Mutating a minibinder against a bacterial response regulator receiver protein

The target is a bacterial response regulator receiver protein with this sequence: MHPGHVLVVDDDETIREVAQMALQLVGGWRVTTAPSGAEALRLAHMDPPDVILLDVMMPVVDGPSTLVRLRADPVTREVPVVFLTAKFTPGQAHEWSGSGLAGVIAKPFDPMTLADQVARLLERPA

The starting minibinder has this sequence: SYHMKDSKLYKLLGPEEFKGMMATLAELFIKPGIEEEVIQFIKALMKHYGVEAKDIFELLLEYIEEEMEGEDKEKAKEQAKKGLEIWKKQ

Predicted starting complex, target first:
């Protein structure tokens, strides 16, 4: 069994770069990145990933708004979404469960364990 | 040589996260054919944490010398030294 395709969405270039390389080298994922919600919507429609890591706090279209739009598009409606958030509490993950959220990862994340965290939130076989 | 516990990176990460990072980087360097990708990962980590790339390579070599043994140690040292040399020429 091999990892699939992750789309990483974050407006911070350094976070995108570290997450991409960690997921690729440590996790063996194929990774694409987007600097905004708008680009994420376009890329996810054209090349649907197996999971989207979605920054919550982004300018113009934030993470929750991007999720709503992903769910409105039949091509991306079923793609699992994991929020990346600096303000993580256990109750927030539950609050968002009706929106089809697969989970939440707190920022700052540990680059060395990010791939394992994603895999566990998806409950995918190793 | 460096004392790992005195480094900026060690102070930023703390003992467990630092050890995890060094162990993971050493394991990646044992894998054939991805040496350039691992060097780019180290550069991205330096940017992310605000440390010098030289510091990460030197800390990694010190970790390998102190914490690893046998054939894996020698393979990791060889690759990390090659990585440091490549970085110095850029």
């Amino acid at each position: 069994m091999h990892p699939g395709h992750v789309l990483v969405v974050d407006d911070d270039e350094t976070i995108r770069e570290v997450a991409q390389m960690a997921l690729q080298l440590v996790g063996g994922w194929r990774v694409t990145t987007a600097p905004s919600g708008a680009e994420a919507l376009r890329l996810a429609h054209m090349d649907p990933p197996d999971v989207i890591l979605l920054d919550v706090m982004m300018p113009v279209v934030d993470g929750p708004s991007t999720l709503v739009r992903l769910r409105a598009d039949p091509v991306t409606r079923e793609v699992p979404v994991v929020f990346l958030t600096a303000k993580f509490t256990p109750g927030q993950a539950h609050e968002w469960s009706g929106s089809g959220l697969a989970g939440v990862i707190a920022k700052p994340f540990d680059p060395m364990t990010l791939a394992d965290q994603v895999a566990r939130l998806l409950e995918r076989p190793a | 040589s460096y004392h790992m516990k005195d480094s900026k990176l060690y102070k930023l990460l703390g003992p467990e996260e630092f050890k995890g990072m060094m162990a993971t980087l050493a394991e990646l360097f044992i894998k054939p054919g991805i040496e350039e990708e691992v060097i780019q990962f180290i550069k991205a980590l330096m940017k992310h944490y605000g440390v010098e790339a030289k510091d990460i390579f030197e800390l990694l070599l010190e970790y390998i010398e102190e914490e690893m043994e046998g054939e894996d140690k020698e393979k990791a040292k060889e690759q990390a030294k090659k990585g440091l040399e490549i970085w110095k020429k850029q």

All structures and outcomes here come from computation, and none has been measured experimentally.

Trial 1 puts histidine in place of Leu28, a residue in the binder's third helix that rests against target Leu25. At first look, the mutation seems to hurt predicted binding badly. The variant has no reliable modelled pose, so its contacts cannot be read, but a polar ring is probably a poor partner for the target's leucine. The starting design is kept.

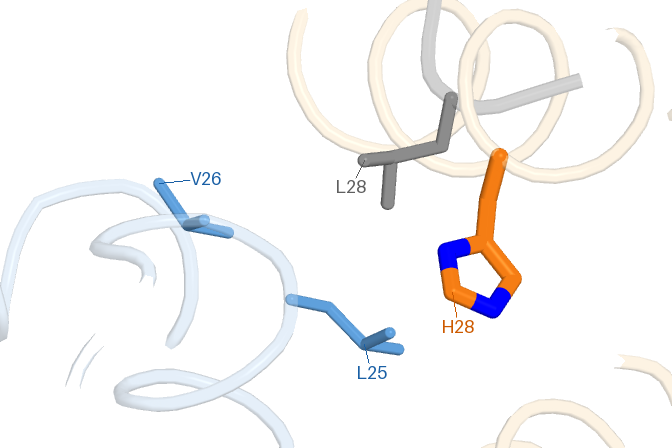
Histidine (orange) in place of binder Leu28 (gray), with target Leu25 and Val26 (blue). In every panel, a dashed line is a polar contact in that particular model; the text goes by what most predictions agree on, which may be fewer bonds.

Trial 2 tries tryptophan in place of Lys31, a binder loop residue that only grazes target Leu25. Under this mutation, predicted binding is far worse. The tryptophan finds no lasting contact, and binder Glu37 loses touch with target Leu25, although binder Lys47 now reaches target Thr14. The bulky ring may disturb the packing nearby, and lysine stays.

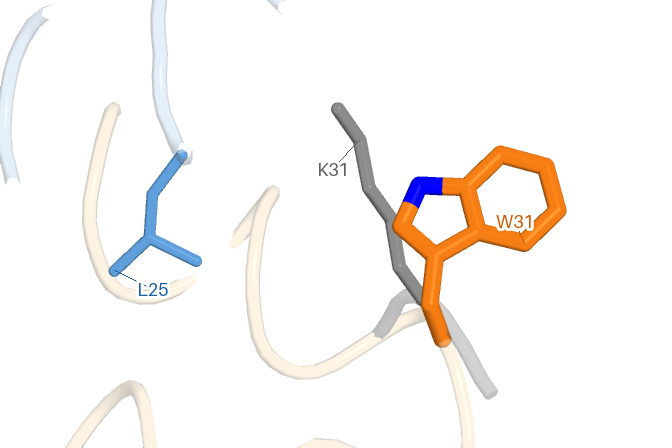
Tryptophan in place of binder Lys31, with target Leu25.

Trial 3 puts valine in place of Phe41, which extends from the binder's fourth helix to target Met21, Ala22, Leu25 and Met112. According to the structural model, this greatly decreases binding. No dependable pose emerges. Valine is probably too short to cover this hydrophobic patch, and its branching near the backbone suits a helix poorly. Phenylalanine is retained.

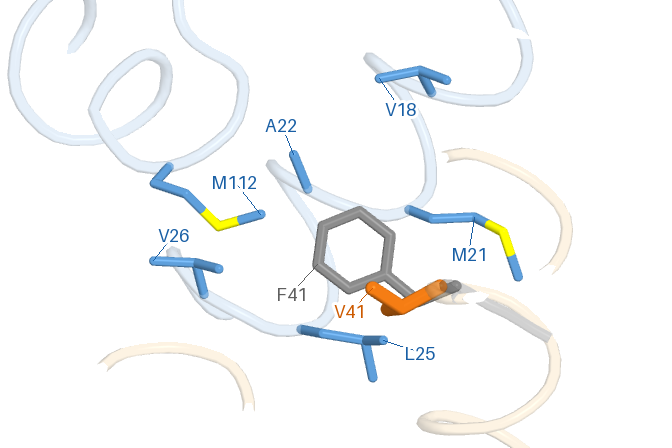
Valine in place of binder Phe41, laid onto the earlier design's pose, with target Val18, Met21, Ala22, Leu25, Val26 and Met112.

Trial 4 tests valine in place of Tyr49, further along the same binder helix, where it just brushes target Pro111. Predicted affinity is severely compromised, and the variant cannot be placed on the target with confidence. So slight a contact hardly explains the loss; the tyrosine may instead support the binder's own fold. The mutation is dropped.

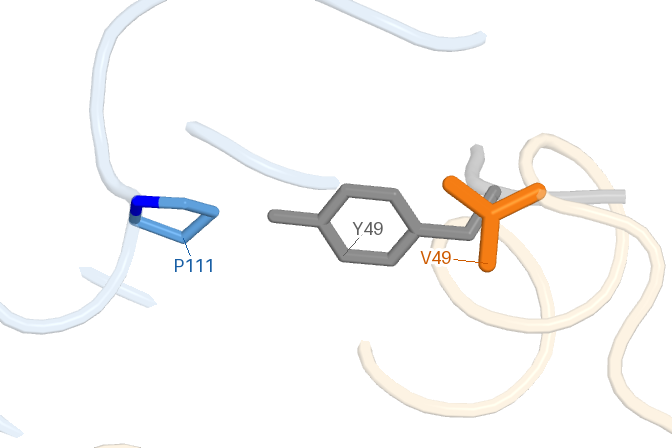
Valine in place of binder Tyr49, laid onto the earlier design's pose, with target Pro111.

Trial 5 puts tyrosine in place of His48, a residue of the binder's fourth helix that lies against target Val18. When tyrosine is introduced, the modelled complex is tighter. The new side chain keeps the Val18 contact, reaches target Thr14 and Pro111, and forms a hydrogen bond to the backbone of target Phe109. Binder Leu45 also gains contact with target Val18. The larger ring likely fills the space between the target's helix and loop while its hydroxyl anchors it to the loop. This variant becomes the best design so far.

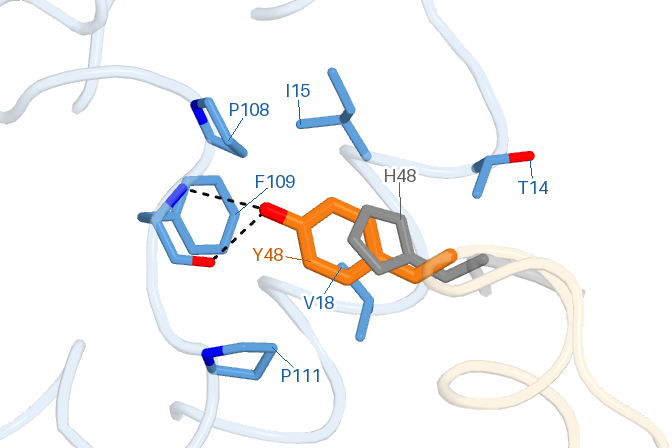
Tyrosine in place of binder His48, with target Thr14, Ile15, Val18, Pro108, Phe109 and Pro111.

Trial 6 puts alanine in place of Met46, which is also in the binder's fourth helix but has no stable contact with the target. Set against the best design so far, the variant outperforms it in predicted binding. Alanine makes no stable contact either, so the interface does not explain the gain, though alanine's strong preference for helices might steady this one. Ala46 is carried forward with Tyr48.

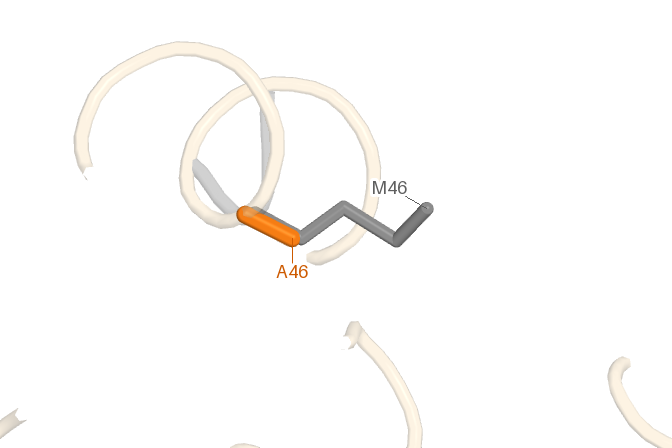
Alanine in place of binder Met46, with no target residue near enough to show.

Trial 7 tries arginine in place of Lys11, in the binder's second helix and without a lasting target contact. On a quick reading of the prediction, the swap seems neutral for binding. Arginine keeps the positive charge and likewise finds no partner, which probably leaves little to change. It is not adopted.

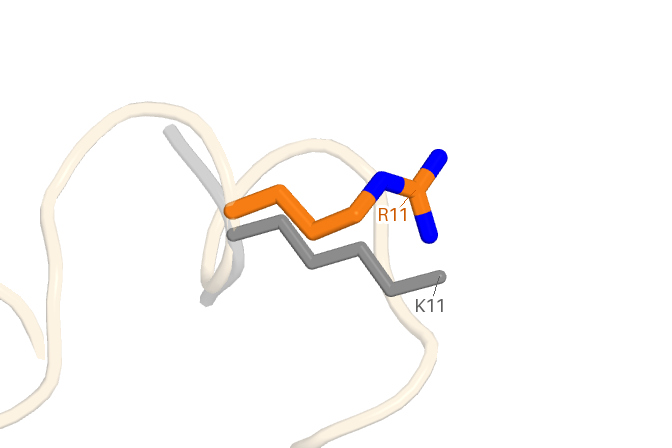
Arginine in place of binder Lys11, with no target residue close enough to draw.

Trial 8 puts leucine in place of binder Phe41, which at this stage touches target Met21, Ala22, Leu25, Val26 and Met112. With leucine, computed binding is essentially unaffected. It holds target Met21, Ala22 and Leu25 but gives up Val26 and Met112, while the binder's own Leu25 picks up target Met112. Leucine reaches further than valine and apparently covers enough of the patch. With no clear gain, Phe41 stays.

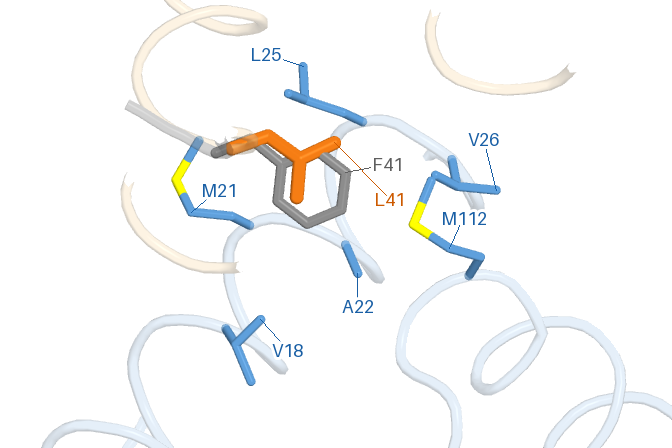
Leucine in place of binder Phe41, with target Val18, Met21, Ala22, Leu25, Val26 and Met112.

Trial 9 tests glutamine in place of Lys31, the binder loop residue that skims target Leu25. The structural model has binding about unchanged. Glutamine makes no persistent contact, which suggests that the lysine's charge is dispensable and that tryptophan's trouble lies in its bulk or hydrophobicity. The best design so far keeps lysine.

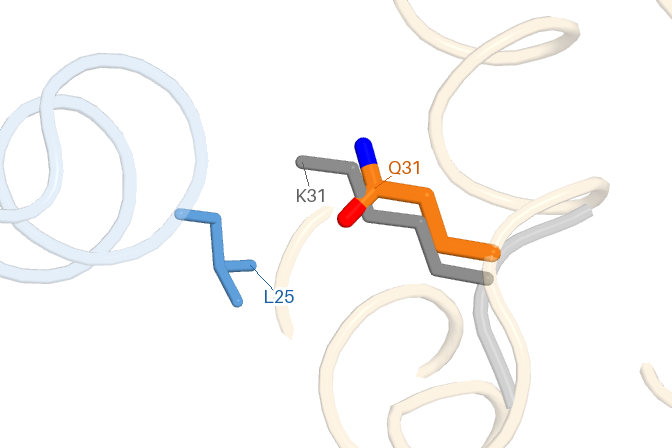
Glutamine in place of binder Lys31, with target Leu25.

Trial 10 puts lysine in place of His3, in the binder's first helix, where it has no regular contact with the target. Expected affinity is more or less unaltered. Lysine does not engage the target either, so its charge presumably matters little here. His3 remains.

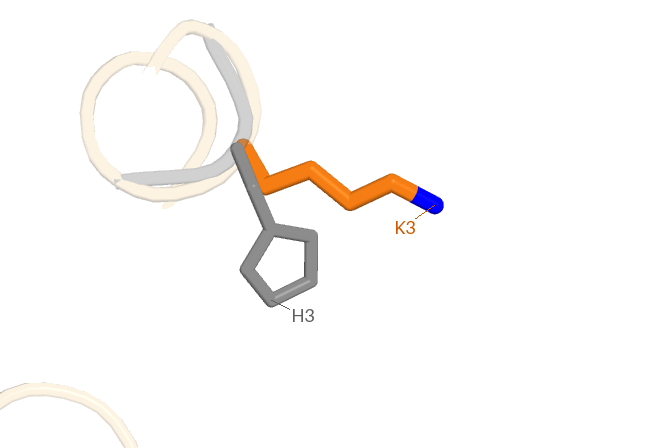
Lysine in place of binder His3, with no target residue within drawing range.

Trial 11 tries arginine in place of binder Tyr48, which touches target Thr14, Val18 and Pro111 and hydrogen bonds to the backbone of target Phe109. Once arginine is introduced, the predicted complex is weaker. Arginine still meets Thr14 and Val18, but the Pro111 contact and the hydrogen bond are gone. Binder Ala44 and Leu45 lose target Val18, and binder Phe41 loses target Val26, although Ala44 gains target Met21. Like histidine, arginine seems unable to tie the binder to the target's loop, and Tyr48 is kept.

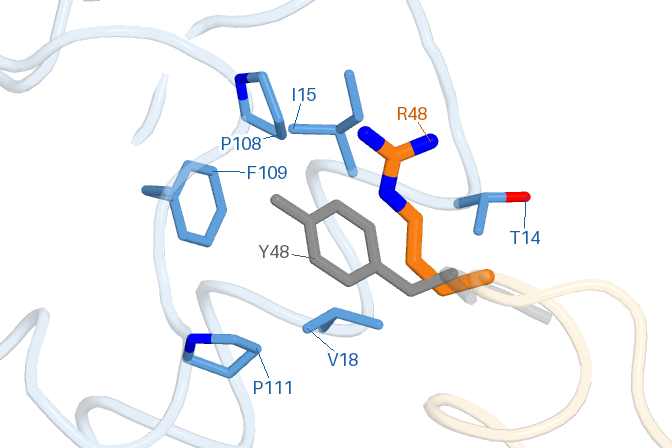
Arginine in place of binder Tyr48, with target Thr14, Ile15, Val18, Pro108, Phe109 and Pro111.

Trial 12 puts asparagine in place of Gln40, which leans on target Met21 from the binder's fourth helix. In predicted binding, this variant roughly matches the best design so far. The shorter amide still reaches the same methionine, so the extra length appears unnecessary. The mutation is not carried forward.

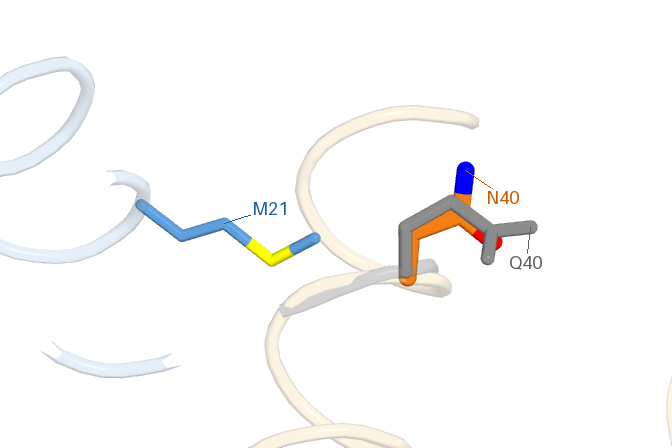
Asparagine in place of binder Gln40, with target Met21.

Trial 13 tests methionine in place of binder Phe41, whose ring contacts target Met21, Ala22, Leu25, Val26 and Met112. At a glance, the change seems neutral for modelled binding. Methionine keeps all these partners except Val26, while binder Gln40 loses target Met21. Together with leucine and valine, this suggests that the position needs hydrophobic reach more than an aromatic ring. Phenylalanine again stays.

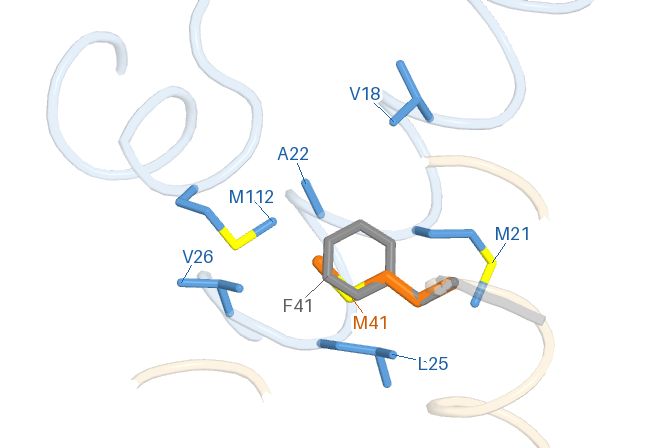
Methionine in place of binder Phe41, with target Val18, Met21, Ala22, Leu25, Val26 and Met112.

Trial 14 puts tyrosine in place of Leu45, which sits in the binder's fourth helix against target Val18, Pro111 and Met112. Under this mutation, binding is predicted to be much worse. Tyrosine retains Pro111 and Met112 but loses Val18. New contacts from binder Leu25 to target Met112 and from binder Tyr49 to target Pro111 do not compensate. The site is probably too snug and too nonpolar for a large ring bearing a hydroxyl, and leucine is retained.

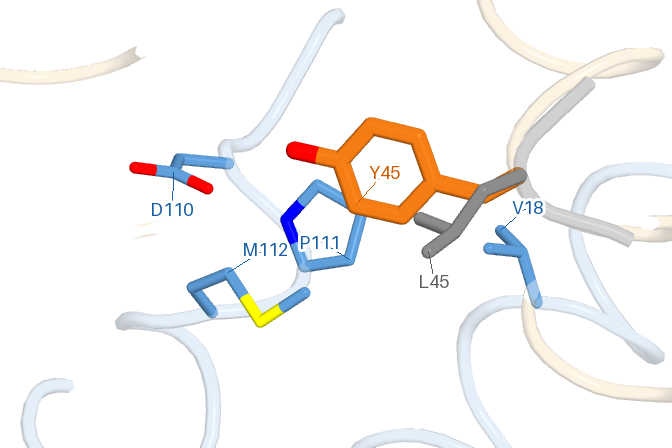
Tyrosine in place of binder Leu45, with target Val18, Asp110, Pro111 and Met112.

Trial 15 tries alanine in place of Gly83, in the binder's sixth helix and without sustained target contact. According to the model, binding is left much as it was. Alanine gains no partner, and binder Gln40 slips off target Met21 at no evident cost. Any stiffening of this helix seems to matter little to the interface, and glycine stays.

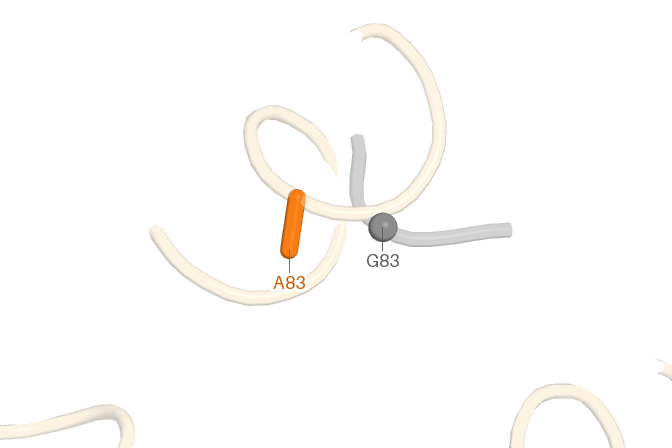
Alanine in place of binder Gly83, with no target residue near enough to appear.

Trial 16 puts phenylalanine in place of the binder's Met21, which touches target Met112 from the third helix. Computed affinity is effectively unaltered. The ring meets the same methionine, and binder Leu25 now does too. One hydrophobic side chain appears to stand in for another, and the mutation is not adopted.

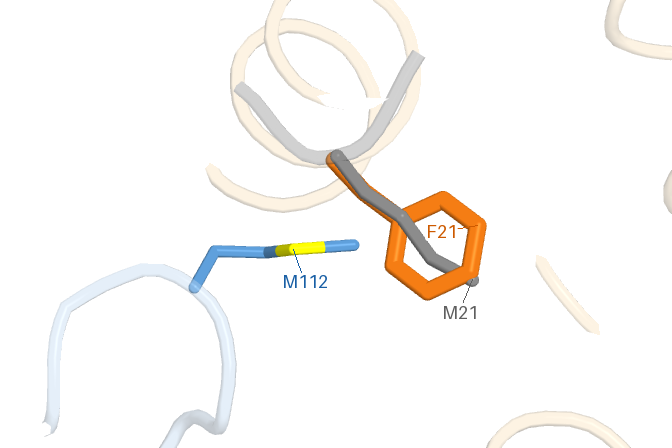
Phenylalanine in place of binder Met21, with target Met112.

The best design overall has alanine in place of Met46 and tyrosine in place of His48. Its interface is modelled with confidence, and it ranks far above the start in predicted binding.

Its sequence is: SYHMKDSKLYKLLGPEEFKGMMATLAELFIKPGIEEEVIQFIKALAKYYGVEAKDIFELLLEYIEEEMEGEDKEKAKEQAKKGLEIWKKQ

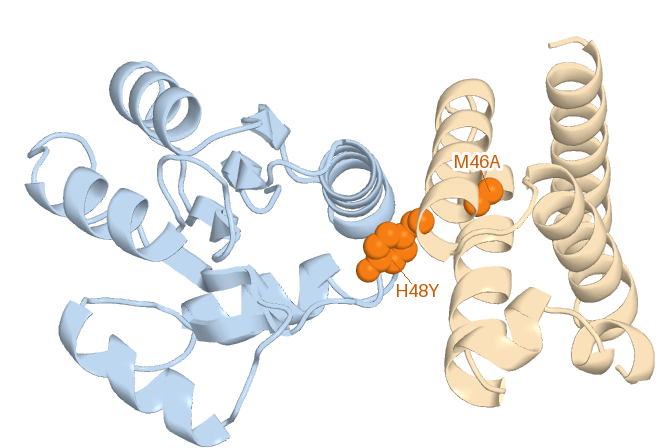
The whole final complex, with the target pale blue, the binder pale orange, and binder Ala46 and Tyr48 as orange spheres.

Against this target, the predictions favor a binder helix laid across the mostly hydrophobic surface formed by target Val18, Met21, Ala22, Leu25, Val26, Pro111 and Met112. Binder positions 41, 45 and 48 carry the core of that interface. Position 41 calls for a long hydrophobic side chain, with phenylalanine, leucine and methionine about equal. Position 45 strongly prefers leucine to tyrosine. Position 48 does best with tyrosine, which both packs against the target and hydrogen bonds to the backbone of its Phe109. Around this core, the favored binder keeps Leu28 against target Leu25, retains Tyr49 and has alanine at 46. It also keeps a salt bridge from binder Lys47 to target Glu17, whose contribution is untested.

The predictions argue against histidine at binder position 28, tryptophan at 31, valine at 41 or 49, tyrosine at 45, and histidine or arginine at 48. They are largely indifferent to glutamine at 31 and to the mutations tried at binder positions 3, 11, 21, 40 and 83.